Side-chain substitutions in a nanobody against a MaoC-like protein

The target was a MaoC-like domain-containing protein from Bacillaceae, possibly a single domain of it: MFNLIQWTIKQEDIESYAHASGDHNPIHTDAEYAIKAGLPGCIAHGMLVMALGSRAIDEWCAEPLTSYDARFQAMTYPDEPLAIKGSWINEEAGKGSVIIENEAGEVKMKGIFTVKR

The starting binder was this nanobody: QVQLQESGGGLVQPGGSLRLSCAASGFTFEILLDSWVRQAPGKGLEVVSDIIASDGRIYYADSVRGRFTISRDNAKNTLYLQMNSLKPEDTAVYYCAKLVRRSESYMSMYRGPGTQVTVSS

The two are predicted to dock like this:
Amino acid sequence: MFNLIQWTIKQEDIESYAHASGDHNPIHTDAEYAIKAGLPGCIAHGMLVMALGSRAIDEWCAEPLTSYDARFQAMTYPDEPLAIKGSWINEEAGKGSVIIENEAGEVKMKGIFTVKR
Amino acid sequence: QVQLQESGGGLVQPGGSLRLSCAASGFTFEILLDSWVRQAPGKGLEVVSDIIASDGRIYYADSVRGRFTISRDNAKNTLYLQMNSLKPEDTAVYYCAKLVRRSESYMSMYRGPGTQVTVSS
Repeated sequence: MFNLIQWTIKQEDIESYAHASGDHNPIHTDAEYAIKAGLPGCIAHGMLVMALGSRAIDEWCAEPLTSYDARFQAMTYPDEPLAIKGSWINEEAGKGSVIIENEAGEVKMKGIFTVKR
Repeated sequence: QVQLQESGGGLVQPGGSLRLSCAASGFTFEILLDSWVRQAPGKGLEVVSDIIASDGRIYYADSVRGRFTISRDNAKNTLYLQMNSLKPEDTAVYYCAKLVRRSESYMSMYRGPGTQVTVSS
């Protein structure tokens, strides 16, 4: 429905976000620590992934977001190309959906949003 | 029912100051982030400032750093934005926003209806 948006989070984006936000949890910034914690490497912040969705909505819609729910279904890794897809659920009410998935079709996040009407 | 209501906007001359408030009610979930965002005429949304709720760390956009101060009064459930040395470029609708964690893998973001700030020479 909406134009597809493609984005790749780089480790440098994660580190810039950690610096700006103050969230220095080492699962995001220290690959050795993340591996010891049972992950295949560093992971992106949930808030960073959710922010990609809200930026996409802002690009698609002229009206501002009033609410946005996000359910995370898988971890997002650096250098993992993402597709951000969206459609209206009820356009008259300003209600839509957004999905972020990788090239393999693995869903990272599903969101429901409402824009001002 | 979750509600956010901004106030304190208005018309001010360049170099002036305003203090925005955002009253919140109905929030029962863990607050992750308090935020001010703005939308200038004909432009997209810009994040102005954030507070990480758990430890109070603060982010400012480069365009406002040194001029704006975000703060929060937890007892009153109110978020503030002190805006000093205002410029015409600060003219925008200002929205407060909250990000909450509903559960381990479920987050929600809410924004209020906004308050207009106009800086006019």

The site had two parts. One was a target strand running from Thr66 to Phe72, along which the nanobody laid its CDR3 loop, backbone bonded to backbone. The other was a helical surface, where the target's Ala20 and Ser21 faced CDR2, and its Met47 and Met50 offered a hydrophobic patch. Residues are numbered sequentially along each chain, without an antibody numbering scheme.

Every structure and outcome here came from computer prediction, and none from the bench. Each round altered the best design so far, which I will call the baseline, and was judged against it.

Round one combined R57N and Y106W, and the model said the pair greatly weakened the interface. The binder's Arg57, in CDR2, had only grazed the target from Ser21 to His24, while its Tyr106, in CDR3, had rested on the target's Asp69 and Arg71. The variant could not be placed reliably, so there were no new contacts to inspect, and neither substitution could be blamed alone.

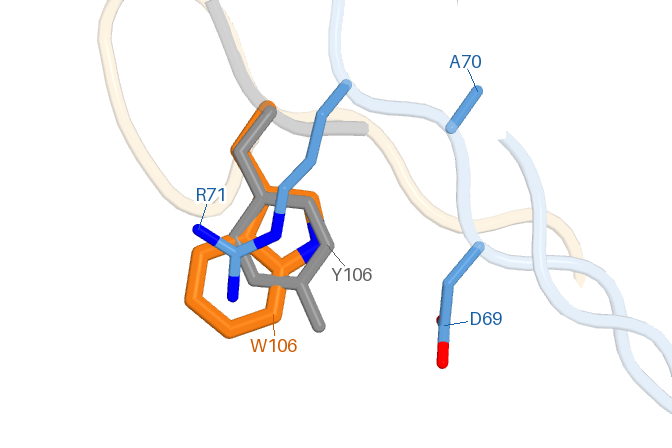
Y106W is shown beside the target's Asp69, Ala70 and Arg71, with the old side chain in gray, the new one in orange and target residues in blue. Throughout, dashed lines are the polar contacts of just the one model drawn; the description keeps to bonds found in a majority of the models.

In round two, the predicted binding call for Y59S was a gain. The binder's Tyr59, in CDR2, had leaned on the target's Ala20, whereas the small serine made no lasting contact. Elsewhere, framework Leu45 came to lie against the target's Asp58. Removing the ring may have let the nanobody settle more comfortably, though the local contacts did not explain the gain. Y59S entered the baseline.

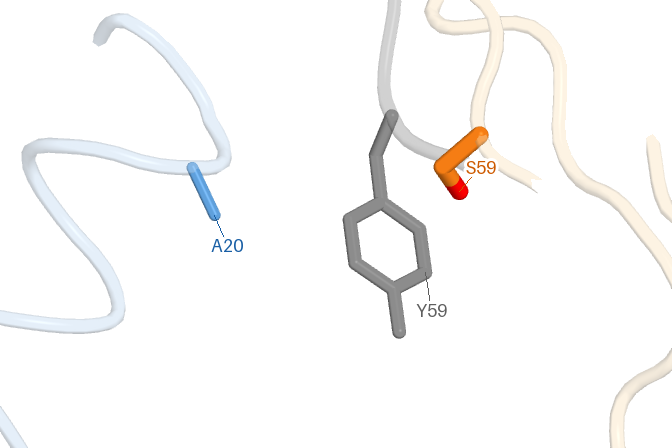
Y59S is shown next to the target's Ala20.

Round three paired R57Y with R102K, and with both in place the target was expected to be held more weakly. In the new baseline, the binder's Arg57 donated a hydrogen bond to the backbone of the target's His19. Tyrosine traded that bond for contact with neighbouring Ala20. At CDR3 position 102, lysine merely brushed the target's Asp69, as arginine had. That made position 57 the likelier cause, although this round did not separate the two.

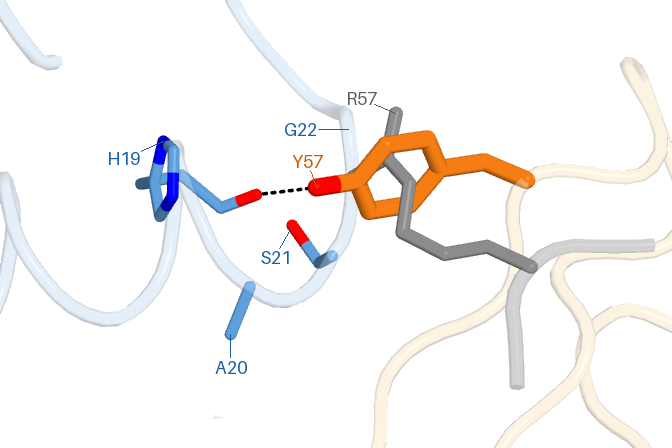
R57Y is shown with the target's His19, Ala20, Ser21 and Gly22.

Round four tried R57K, which according to the model left the interface about as strong as before. Lysine kept the hydrogen bond to the target's His19 backbone and also touched its Ala20, while framework Pro113 picked up a backbone hydrogen bond to the target's Lys116. One long, positively charged side chain could apparently stand in for another. With no clear advantage to lysine, Arg57 stayed.

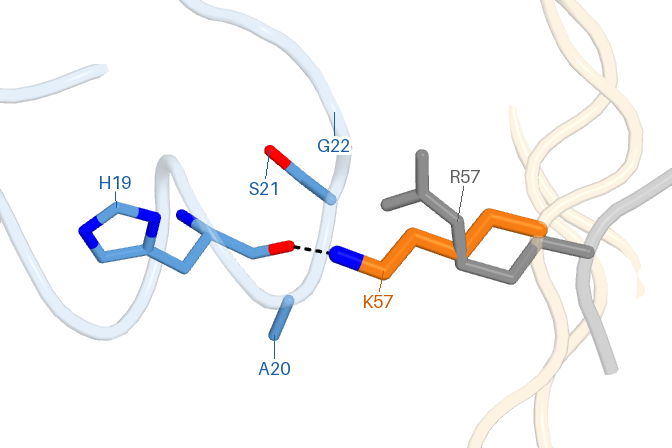
R57K is shown against the target stretch from His19 to Gly22.

For Y106K, in round five, the computed verdict on binding was a loss. The binder's tyrosine had spanned Asp69 and Arg71 on the target strand, but lysine touched only Arg71. A broad ring can cover two neighbours on one face of a strand. The slender lysine probably covered less, and it also brought a positive charge close to another. Tyr106 was retained.

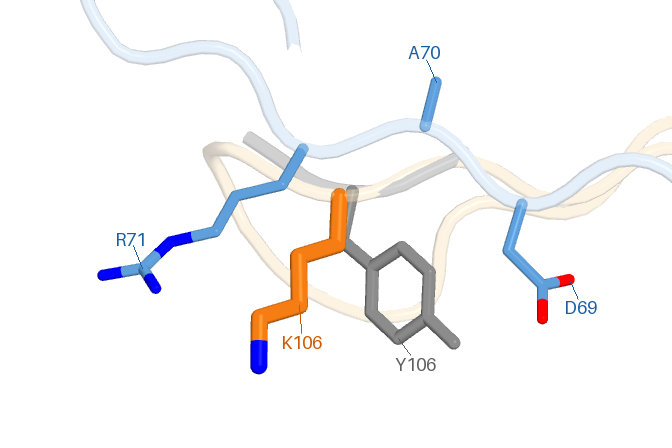
Y106K is shown beside the target's Asp69, Ala70 and Arg71.

Round six brought R57S and Y110Q, and the prediction was a far weaker hold on the target. The binder's Arg57 had bonded to the target's His19, and Tyr110 in CDR3 had lain against the target's Ser67. No dependable arrangement of the complex emerged afterwards. Serine lacks arginine's reach and glutamine lacks tyrosine's flat ring, so either could have mattered. Neither was kept.

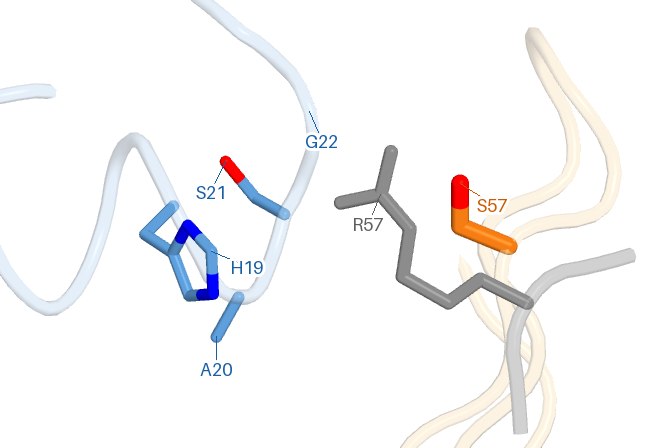
R57S is shown with target residues His19 through Gly22.

Round seven made two CDR3 substitutions, L99N and Y110L, which the model said weakened the interface. The binder's Leu99 had touched the target's Met47 and Met50, while asparagine reached only Met47. Leucine at 110 just skimmed the target's Thr66 and Ser67. In the framework, Arg111 gained a hydrogen bond to the target's Leu65 backbone, but Leu45 and Tyr95 lost the target's Asp58 and Pro64, respectively. A polar amide beside methionines and thinner coverage of the strand were both plausible costs, and the pair was set aside.

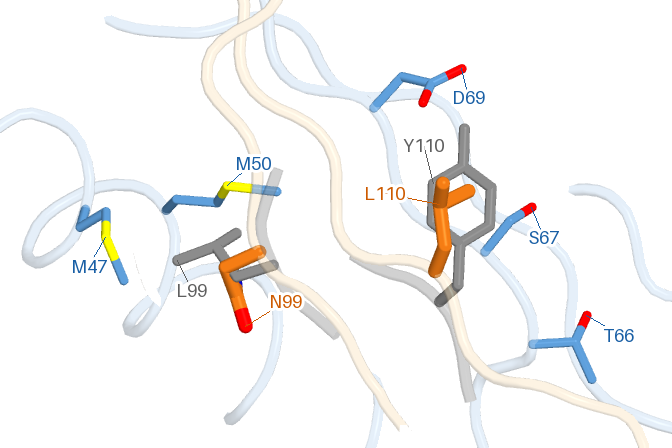
L99N and Y110L are shown with the target's Met47, Met50, Thr66, Ser67 and Asp69.

Round eight tested R57T alone, and the predicted call was a large loss of binding. Where arginine had reached the target's His19 backbone, the threonine variant could not be positioned with any certainty. Here a change at binder position 57 was sufficient by itself. Threonine is short, branched and uncharged, so I would infer that it lacked the reach or charge that arginine and lysine shared. The baseline stood.

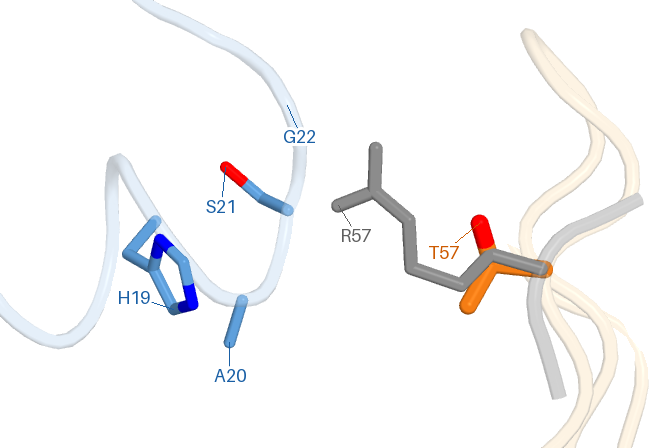
R57T is shown near the target's His19, Ala20, Ser21 and Gly22.

With I52F, in round nine, the target was expected to be held far more tightly. Isoleucine at this CDR2 position had touched only the target's Ser21, but phenylalanine met its Ala20, Ser21 and Met47. Around it, the binder's Leu33 returned to the target's Met47, its Ser54 bonded to the target's Ser21 backbone, and its Pro113 backbone bonded to the target's Lys116. The larger, flat ring seemed to fill space between two helical segments. I52F joined Y59S in the baseline.

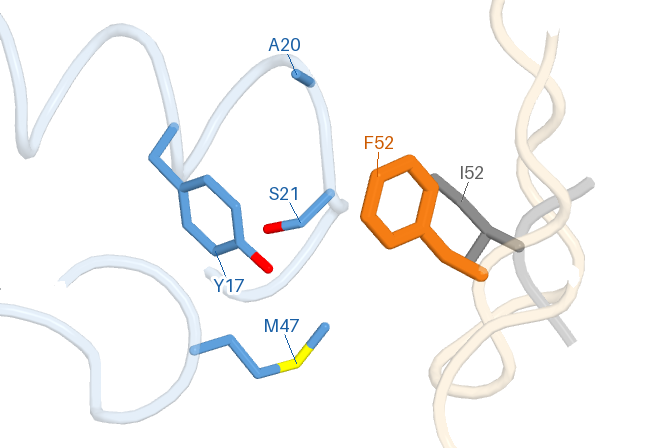
I52F is shown among the target's Tyr17, Ala20, Ser21 and Met47.

Round ten revisited R57Y, now by itself, and the model reported a much weaker interface. In this baseline the binder's Arg57 rested on the target's Gly22, and tyrosine sat on Ala20 instead. The binder's Phe52 and Met107 even added contacts, with the target's Tyr17 and Gly46 respectively. The contacts thus did not account for the drop, though it fitted a preference for a flexible, positive side chain. Arg57 remained.

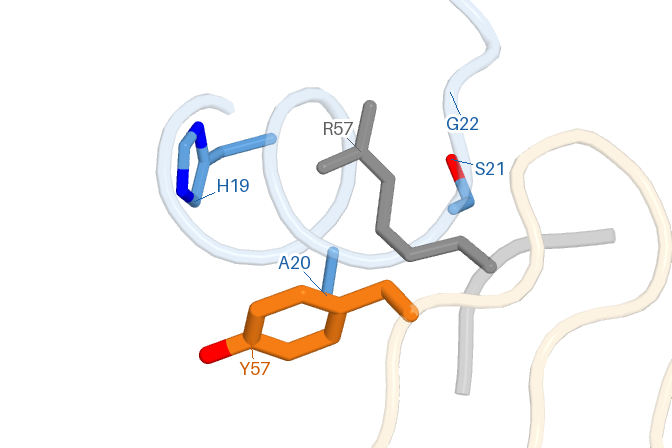
R57Y is shown alongside the target segment from His19 to Gly22.

In round eleven, the computed binding call for M109L was essentially no change. Both methionine and leucine at this CDR3 position lay against the target's Tyr68 and made a main-chain hydrogen bond with it. That bond needs no particular side chain, and the two hydrophobic residues are of similar size, which probably explained the tolerance. The baseline kept Met109.

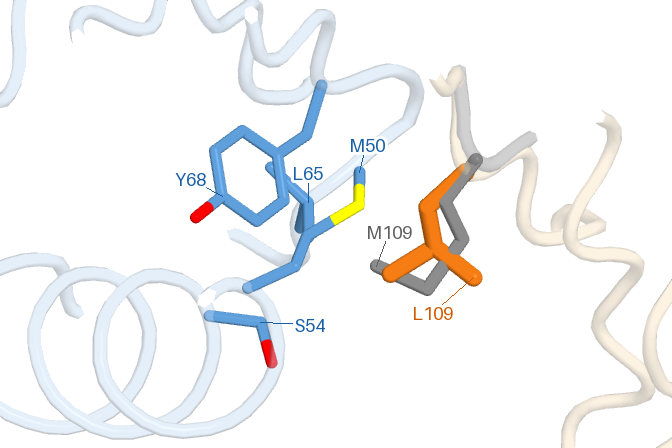
M109L is shown with the target's Met50, Ser54, Leu65 and Tyr68.

Round twelve introduced M107F, which was predicted to loosen the hold on the target. The binder's Met107, in CDR3, had nestled among the target's Met47, Met50 and Phe72. Phenylalanine preserved the backbone bond to the target's Ala70 and touched Met50 and Phe72, but both it and the binder's Leu33 lost Met47. A flexible methionine presumably followed the shape of this patch better than a rigid ring, and it was retained.

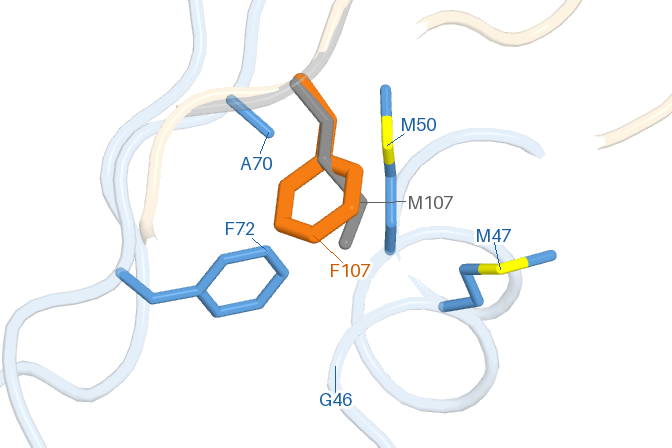
M107F is shown among the target's Gly46, Met47, Met50, Ala70 and Phe72.

Round thirteen combined M107F with M109E, and in the model the interface weakened severely. The two binder methionines had covered the hydrophobic patch and the target's Tyr68, and without them no trustworthy complex was found. Since M107F alone had cost less, glutamate probably added to the damage by putting a charge where methionine or leucine had been comfortable. Both substitutions were dropped.

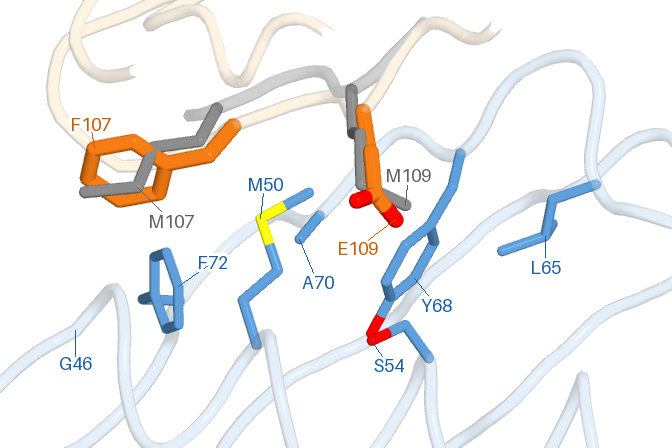
M107F and M109E are laid onto the earlier design's pose, with target residues including Met50, Leu65, Tyr68 and Phe72.

For L32Y with F52H, in round fourteen, the binding forecast was a loss. At CDR1 position 32, tyrosine touched the target's Met47 just as leucine had. Histidine at 52, however, kept none of phenylalanine's steady contacts, and the binder's Leu33 came away from Met47 too. The smaller, more polar histidine was the natural suspect, but crowding by the new tyrosine could not be excluded. The baseline was unchanged.

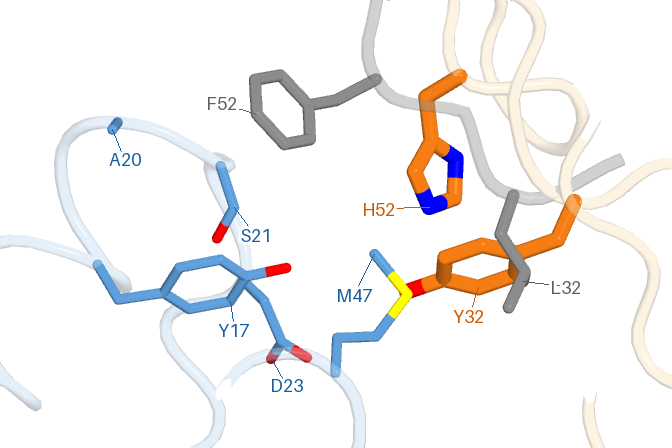
F52H and L32Y are shown with the target's Tyr17, Ala20, Ser21, Asp23 and Met47.

With F52Y, in round fifteen, the target was expected to be held about equally tightly. Tyrosine maintained the contacts with the target's Ala20, Ser21 and Met47 and added its Tyr17. This suggested that the six-membered aromatic ring was the useful feature, with the hydroxyl accommodated but bringing no clear benefit. Phe52 stayed.

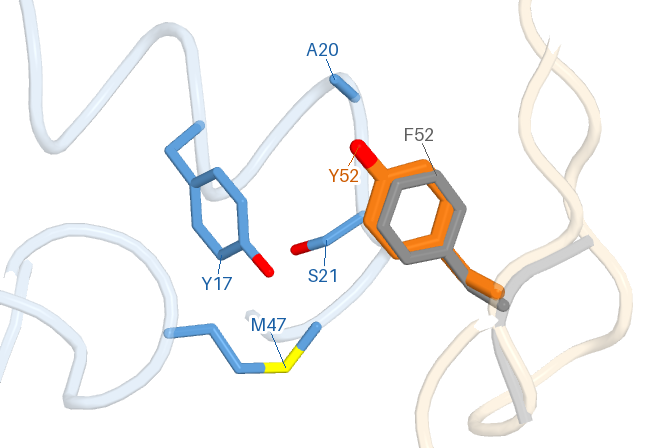
F52Y is shown beside the target's Tyr17, Ala20, Ser21 and Met47.

Round sixteen tried S105T, and the model said the strength of the interface was essentially intact. Serine in CDR3 had both touched the target's Phe72 and bonded to it through the backbone, and threonine kept only the bond. The main chain seemed to matter more here than the choice between these small side chains. Ser105 was left in place.

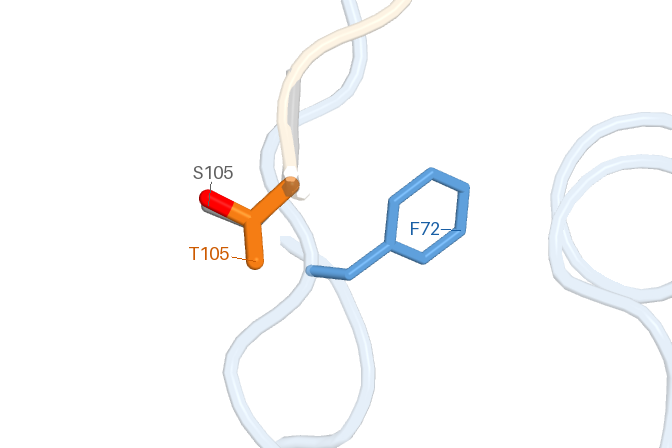
S105T is shown next to the target's Phe72.

Round seventeen paired D55S with L99A, and the predicted binding call was a large gain. The binder's Asp55, in CDR2, had hovered at the edge of the target's Ser21 and Gly22. Serine hydrogen-bonded to the target's Ala20 backbone, rested on Ser21 and bonded to it main chain to main chain. Its hydroxyl can donate to a backbone carbonyl, which a charged aspartate cannot. Alanine at binder position 99 kept the target's Met47 but gave up Met50.

Nearby, the binder's Phe52 exchanged the target's Met47 for Tyr17, and its Ser54 lost the bond to the target's Ser21. The binder's Arg57 and Met107 gained contacts with the target's His19 and Gly46, respectively. The new bonds made D55S an appealing explanation, but neither substitution was tested alone, so the credit belonged to the pair. Both were carried forward.

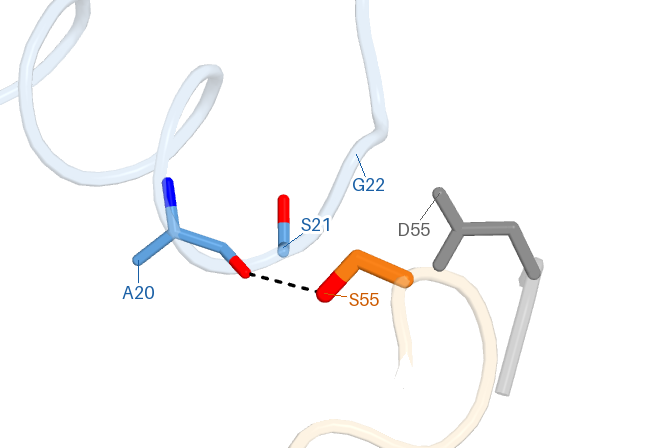
D55S is shown with the target's Ala20, Ser21 and Gly22.

The highest-ranked variant thus carried I52F, D55S, Y59S and L99A. Its interface was confidently modelled and ranked far above that of the start.

Its sequence was: QVQLQESGGGLVQPGGSLRLSCAASGFTFEILLDSWVRQAPGKGLEVVSDIFASSGRISYADSVRGRFTISRDNAKNTLYLQMNSLKPEDTAVYYCAKAVRRSESYMSMYRGPGTQVTVSS

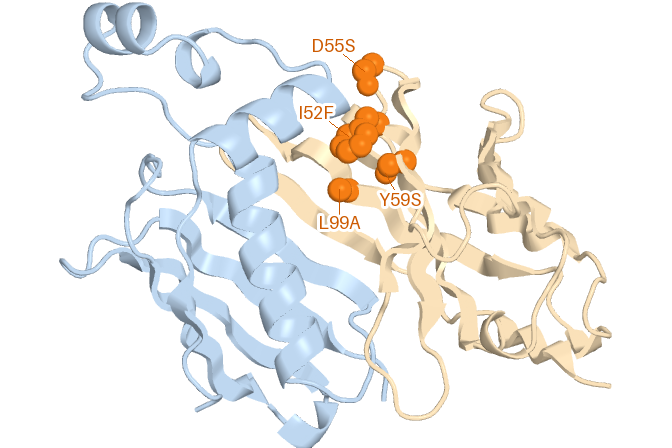
The whole final complex is shown with the target in pale blue, the binder in pale orange and the side chains that differ from the start as orange spheres.

So what did this target want from a binder? Along its strand, the predictions favored backbone pairing through binder positions 105, 107, 109 and 111. They preferred tyrosine to lysine at 106 and flexible methionine to phenylalanine at 107, while accepting serine or threonine at 105 and methionine or leucine at 109. Replacing the binder's Tyr110, or placing glutamate at 109 or asparagine at 99, looked unwise, though each was seen only alongside another substitution.

On the helical surface, the predictions favored phenylalanine or tyrosine at binder position 52, a small serine at 59, and serine at 55 together with alanine at 99. Histidine at 52 appeared only in a losing pair. At 57 they favored a long, positively charged arginine or lysine facing the target backbone around His19, and warned against both a short threonine and a bulky tyrosine.